# Side-chain chemistry at a minibinder interface with ribosomal protein eS24

This site on the small ribosomal subunit protein eS24 of *Halorubrum lacusprofundi* places a methionine and a leucine beside a strongly acidic helix. A binder has to cover nonpolar surface while accommodating charged groups that are costly to take out of water. All structures and binding effects described here are computed, not measured.

Target sequence: MDVDIISEEENPMLHRTDIRFETTHEEATPSRLSVRDSLAAKLDKASEEVVVHELDTKFGMRKTIGYAKVYDTAEDALDVEQEYMLERNKIGGEVEADAEEA

Starting minibinder, 94 residues: SREKREILREMERVENPRRRRIARRVYARYEAGLSPEEAKRQKQSILSFDEILNIRSPRRMVRRLERAAEYARREGMRELERGIRAFLREFRRQ

The predicted pose of the binder on its target:
């Protein structure tokens, strides 16, 4: 799976960068987490810092266009992202539970 | 202006009715102080304020608003800083 960055827009106020990207894949449409992990590796980021929002694969094509929000830290993502999006990206479930006990 | 109308339209994405009501009052006063050129330059920061208002936890929202007000102050976005601080004042009273 190859990942190419189409655009980046910094958002210092939210401590993140908004990214549009393209993946090229050889066979089946990749999973959300596979895309997230490949993008994180390309950006030299931890998986918990990358939140994939949109994936759009055109029928019959081996390309997927994506939109992700890449945070400075995992804690920044936990603050801003809605719970359902964190769950789809498997981010922060255990960390958030610990915080509520405090 | 076109930019101001877009900002107002995006404020309807604030899901919590109480937060949305306060935000609309604050933005109405803040918007009056912005030129069309200022609104264009500050659009990302203004829309980021709306995203903070959708943070579920009130405590986390308040902490992020305080950090955002400091960022706005540092960047010379005086009307945005005042708007954020006015929101906080209003939110804590109600």
């Amino acid at each position: 799976m190859d990942v190419d960055i189409i655009s980046e827009e910094e958002n210092p106020m939210l401590h993140r960068t908004d990214i549009r990207f393209e993946t090229t894949h050889e066979e089946a449409t990749p999973s959300r987490l596979s895309v997230r992990d490949s993008l994180a590796a390309k950006l030299d980021k931890a998986s918990e810092e990358v939140v994939v929002h949109e994936l759009d694969t055109k029928f019959g094509m081996r390309k997927t266009i994506g939109y992700a929000k890449v945070y400075d830290t995992a804690e920044d993502a936990l603050d801003v992202e809605q719970e359902y999006m964190l769950e789809r990206n498997k981010i922060g479930g255990e960390v958030e539970a610990d915080a509520e006990e405090a | 202006s076109r930019e101001k109308r877009e900002i107002l339209r995006e404020m309807e994405r604030v899901e919590n009715p109480r937060r949305r009501r306060i935000a609309r009052r604050v933005y109405a006063r803040y918007e009056a102080g912005l030129s069309p050129e200022e609104a264009k330059r500050q659009k990302q920061s203004i829309l980021s304020f709306d995203e903070i208002l959708n943070i579920r936890s009130p405590r986390r929202m308040v902490r992020r608003l305080e950090r955002a007000a400091e960022y706005a102050r540092r960047e010379g976005m005086r009307e945005l800083e005042r708007g954020i601080r006015a929101f906080l004042r209003e939110f804590r009273r109600q």

Each step mutates the binder in the best design so far, and only improvements are carried forward.

## The polar rim and the hydrophobic patch

The first step is Gln44Asp/Arg64Gly/Arg67Lys. Gln44 hydrogen-bonds to target Glu9 and the Glu10 backbone, Arg64 forms salt bridges with target Asp76 and Asp79, and Arg67 hydrogen-bonds to target His15. Where these mutations are made, predicted affinity falls sharply. No reliable pose emerges, plausibly because an acid now faces Glu9 and glycine cannot pair with the aspartates.

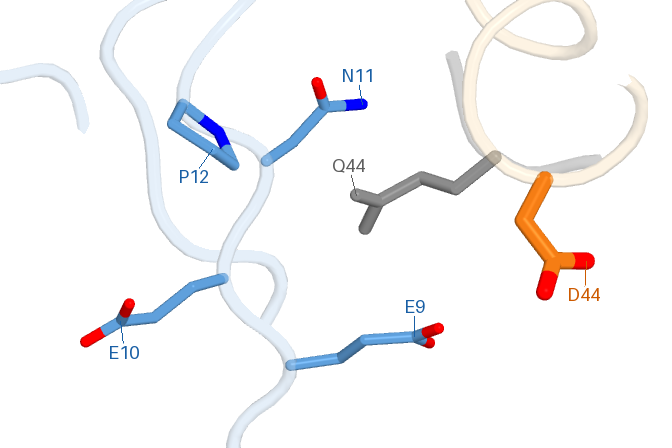
Gln44Asp beside target Glu9, Glu10 and Asn11, with the old side chain gray, the new one orange and target residues blue. These views use one predicted model apiece and draw its polar contacts as dashes; some don't hold up in repeat predictions, and the text doesn't count them.

Ser48Lys/Glu51Asp/Ile52Ser alters three helix 3 residues that rest against target Leu14. Ser48 also hydrogen-bonds to target Asn11, and Glu51 pairs with target Arg16 and Lys69. This set is predicted to underperform the best design so far by a wide margin. Its placement is uncertain; a long lysine, a shorter acid and a lost hydrophobe may all fit poorly around Leu14.

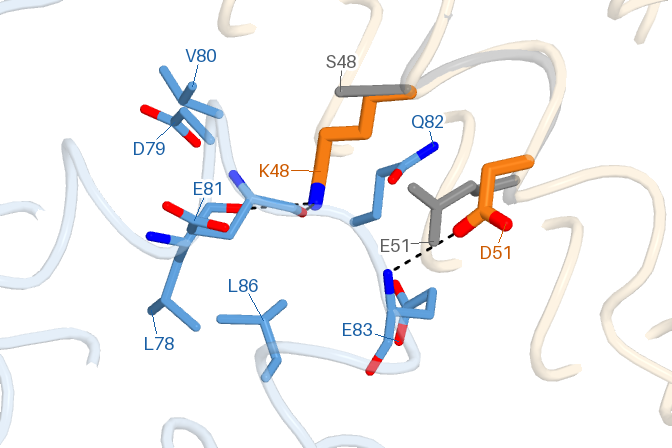
Ser48Lys/Glu51Asp, with the old binder laid onto the new pose, near target Leu78 through Glu83 and Leu86.

## The acidic helix and its neighbours

In Glu15Arg/Arg56Pro/Arg64Tyr, the outgoing loop residues Glu15 and Arg56 respectively graze target Gln82 and pair with target Glu83, while Arg64 bridges the two aspartates from helix 4. The mutations render the modelled binder much stickier toward the target and are kept. Tyr64 lies against target Leu14, His15, Asp79 and Val80 and hydrogen-bonds to Asp76. Arg15 hydrogen-bonds to target Gln82, Pro56 only brushes target Asp79, and binder Arg60 settles against that aspartate. Tyrosine's ring and hydroxyl seem suited to this mixed surface, although its contribution is not isolated.

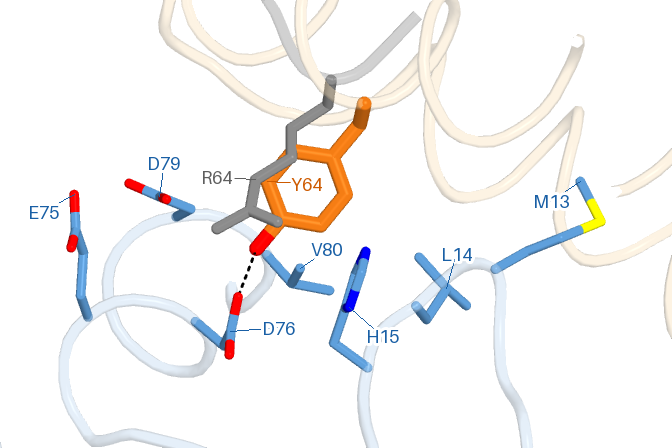
Arg64Tyr among target Leu14, His15, Asp76, Asp79 and Val80.

Gln44Arg/Ser45Val replaces the helix 3 glutamine bonded to target Glu9 and Glu10, and a serine just within reach of target Met13. With this pair, computed affinity drops steeply. Arg44 forms a salt bridge with Glu9 and Val45 meets Met13, but binder Ile52 leaves target Leu14 and binder Arg15 leaves target Gln82. The local gains may come at the cost of seating elsewhere.

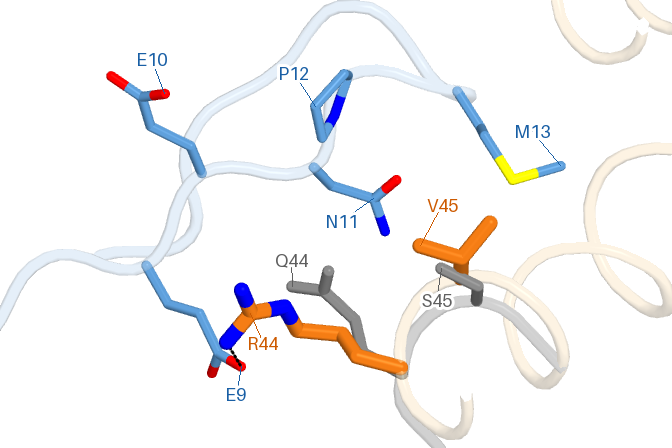
Gln44Arg/Ser45Val beside target Glu9 through Met13.

Arg67Glu/Ala68Gly changes helix 4 residues that contact target His15 and Met13, respectively. The pair outperforms the best design so far in the prediction and is carried forward. Glu67 hydrogen-bonds to His15, Gly68 hardly reaches Met13, and Tyr64 gains a hydrogen bond to target Asp79. The acid may be a better partner for histidine, or losing the methyl group may let the helix settle.

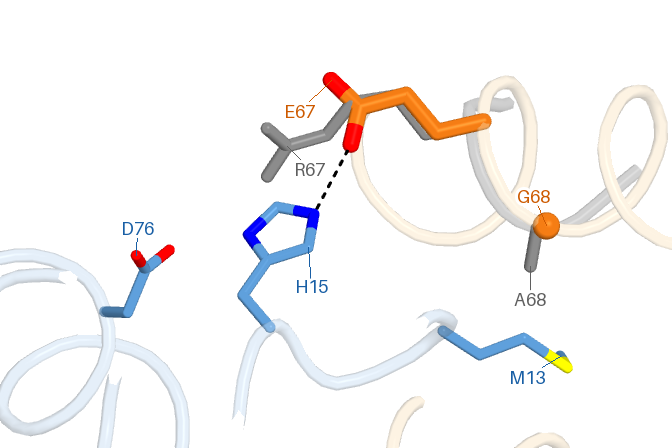
Arg67Glu/Ala68Gly with target Met13, His15 and Asp76.

Ser45Met/Glu51Trp/Tyr64Leu exchanges the serine near target Met13, the glutamate paired with target Arg16 and Lys69, and the tyrosine spanning patch and helix. It leaves the binder far less sticky in the model. Met45 contacts target Asn11 and Met13, and Trp51 spreads over target Leu14, Arg16, His53, Val80 and Glu81, but Leu64 merely skims target Met13 and His15. The added packing apparently cannot replace the salt bridges and tyrosine contacts.

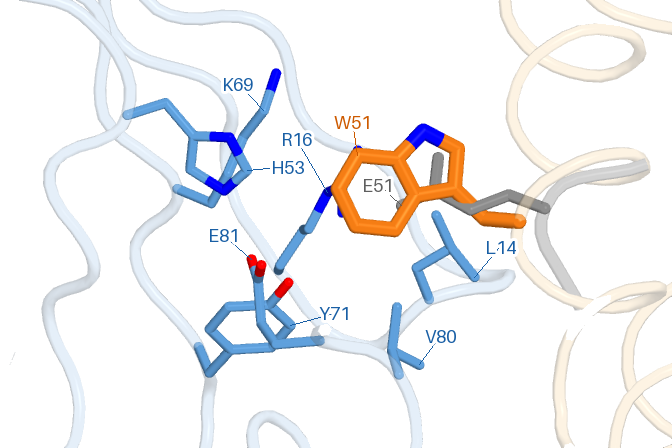
Glu51Trp among target Leu14, Arg16, His53, Lys69, Val80 and Glu81.

Ile52Met/Tyr64Asn/Gly68Ile changes two residues lying on target Leu14 and the glycine next to target Met13. Here predicted affinity plunges, and no dependable pose is found. Asparagine probably cannot span the surface that tyrosine covers, and isoleucine may crowd Met13.

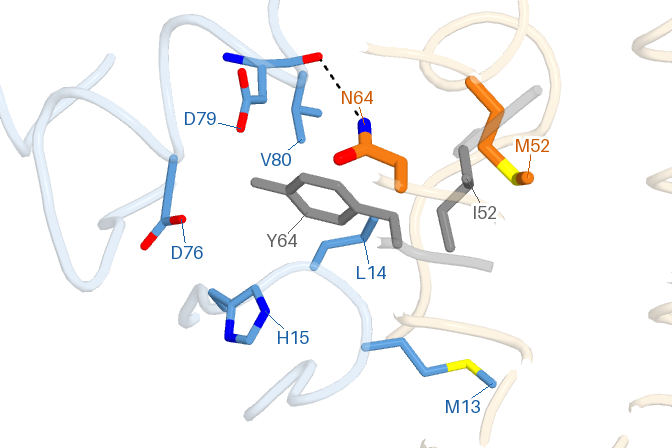
Tyr64Asn/Ile52Met with target Met13, Leu14, His15, Asp76, Asp79 and Val80.

## The loops and the outer surface

Lys4Glu/Glu70Arg reverses charges on helices 1 and 4, at residues with no stable target contact. Its computed standing roughly matches the best design so far, and it is not kept. Neither new residue engages the target, which likely explains the indifference.

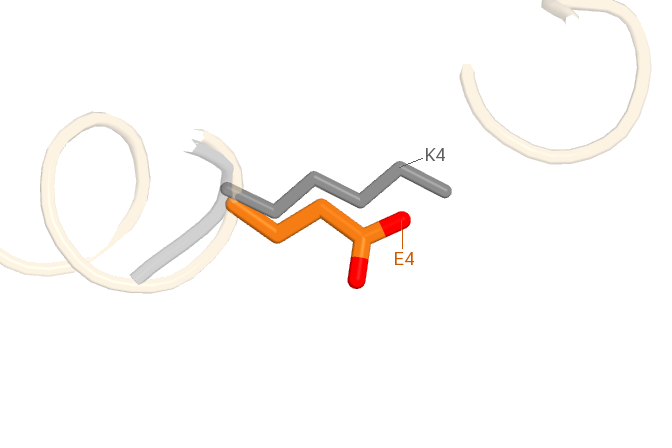
Lys4Glu, with no target residue close enough to draw.

Arg15Tyr/Ile55His/Glu67Val replaces the hydrogen-bond partners of target Gln82 and His15, along with a loop isoleucine resting on target Asp79 and Val80. The set makes the binder much less sticky in the prediction, with no trustworthy pose. Lost hydrogen bonds and a more polar neighbour for Val80 could each contribute.

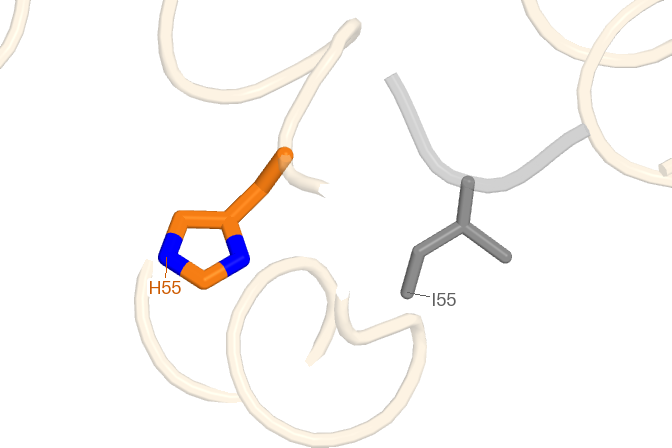
Ile55His, with the old binder laid onto the new pose and no target residue within drawing range.

Glu51Trp/Ile55Asn/Ile84Val alters the partner of target Arg16 and Lys69, the same loop isoleucine, and a helix 5 residue that grazes target Met13. With these mutations, expected affinity falls heavily, and the complex cannot be modelled with confidence. Giving up both the salt bridges and the loop's nonpolar contact is a plausible cause.

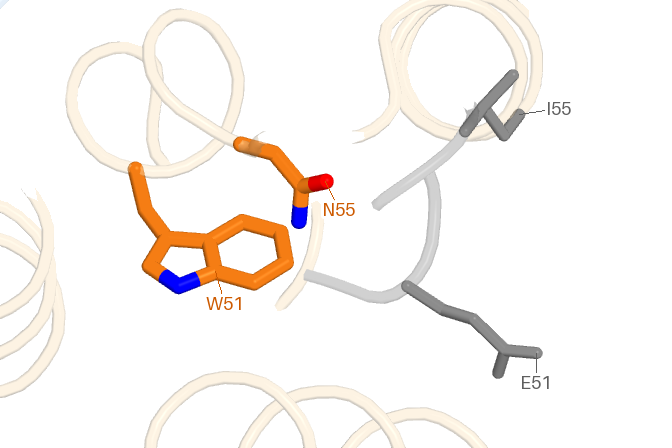
Glu51Trp/Ile55Asn, with the old binder laid onto the new pose and no target residue near enough to show.

Lys43Leu/Arg93Ser changes residues on helices 3 and 5 that make no lasting target contact. The pair is predicted to stand about level with the best design so far and is set aside. Both positions stay out of the interface. Binder Arg15 loses its hold on target Gln82, suggesting that this contact matters little.

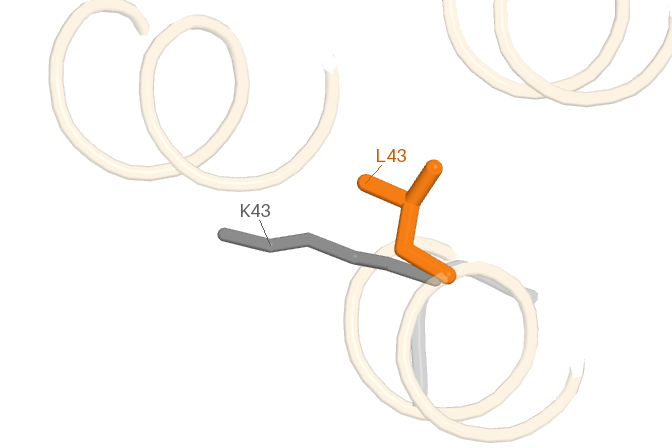
Lys43Leu, with no target residue close enough to draw.

Glu31Phe/Pro56Arg replaces a helix 2 glutamate outside the interface and the proline brushing target Asp79. It renders the modelled binder slightly stickier and is retained. The restored Arg56 hydrogen-bonds to the backbone of target Leu78 instead of pairing with Glu83, while Phe31 makes no steady contact and binder Gln44 loses packing against target Glu9 and Asn11. The new bond may explain the small gain, though the two mutations are not tested separately.

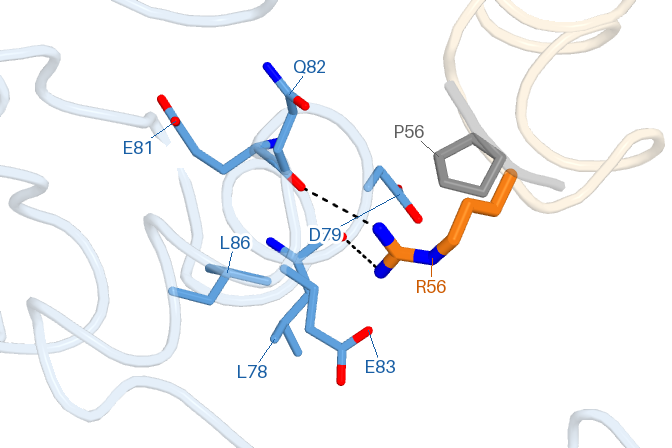
Pro56Arg near target Leu78, Asp79 and Glu83.

## Around target Met13 and Leu14

Arg15Gln/Ile52Phe changes the residues leaning on target Gln82 and Leu14, respectively. Where it is made, predicted affinity declines. Gln15 scarcely reaches Gln82, and Phe52 covers target Met13 as well as Leu14. However, binder Ile55 comes off target Asp79 and Val80, and Tyr64 off Leu14, so the larger ring may displace its neighbours.

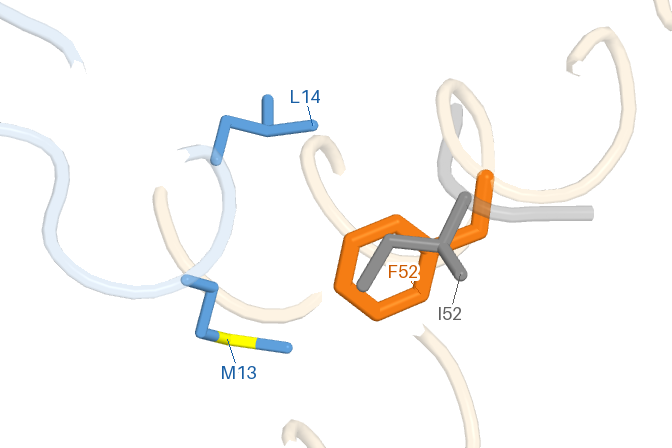
Ile52Phe beside target Met13 and Leu14.

Gln44Arg/Tyr64Asp/Gly68Trp replaces residues in marginal contact with target Glu9 and Met13, plus the tyrosine bonded to target Asp76 and Asp79. The set greatly underperforms the best design so far in the computation and yields no convincing pose. Asp64 would likely repel those aspartates, and tryptophan may not fit where glycine sits.

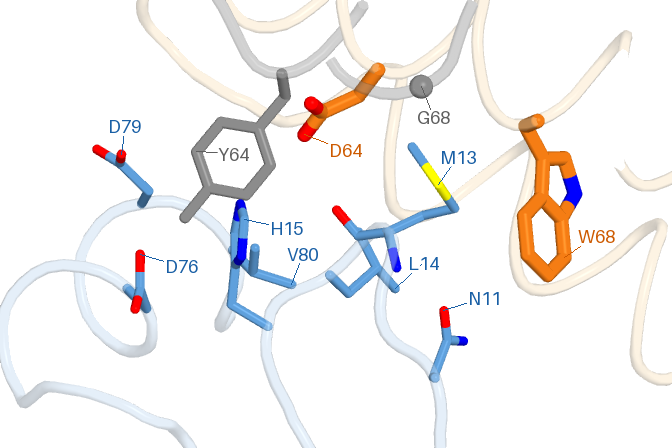
Tyr64Asp/Gly68Trp with target Met13, Leu14, His15, Asp76 and Asp79.

Ile52Met/Tyr64Arg exchanges two residues that cover target Leu14, the tyrosine also reaching Val80. The pair makes the binder far less sticky in the model. Met52 contacts target Met13 and Leu14, and Arg64 regains its salt bridges to target Asp76 and Asp79 and bonds to the Leu14 backbone. Binder Arg60 and Arg63 add salt bridges, but Ile55 loses target Val80 and Glu67 its bond to target His15. Charge pairing seems a poor substitute for aromatic packing here, although Met52 may share responsibility.

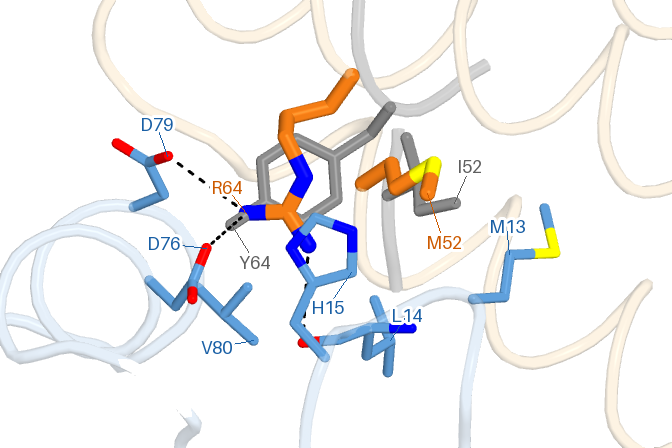
Tyr64Arg/Ile52Met with target Met13, Leu14, His15, Asp76, Asp79 and Val80.

## The whole interface

The best design overall carries Glu15Arg/Glu31Phe/Arg64Tyr/Arg67Glu/Ala68Gly. It is predicted to bind far better than the starting design, with a confidently modelled interface.

Final sequence: SREKREILREMERVRNPRRRRIARRVYARYFAGLSPEEAKRQKQSILSFDEILNIRSPRRMVRYLEEGAEYARREGMRELERGIRAFLREFRRQ

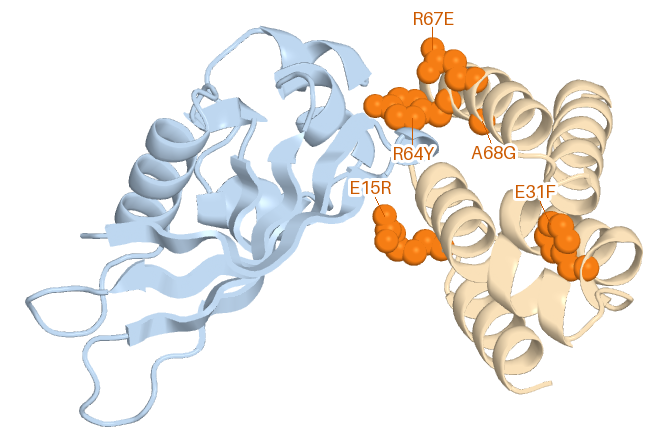
The final complex, with the target pale blue, the binder pale orange and side chains that differ from the start as orange spheres.

The predictions favor a binder that covers target Met13, Leu14 and Val80 while supplying polar partners around them. Tyrosine at binder position 64 does both, and every set that replaces it fares far worse. Also favored are a small hydrogen-bonding residue at 48, glutamate at 51 facing target Arg16, isoleucines at 52 and 55, and glutamate at 67 together with glycine at 68. Binder Tyr71, never varied, covers target Pro12 and Met13, while Arg56 and Arg60 engage the acidic helix.

Because all mutations come in groups, these preferences are inferences. The predictions argue against bulky residues at 51 and 68, an aromatic ring at 52, polar residues at 55, and aspartate or arginine at 44 or 64. They also disfavor adding salt bridges or local packing at the expense of existing contacts with target Leu14 and Val80.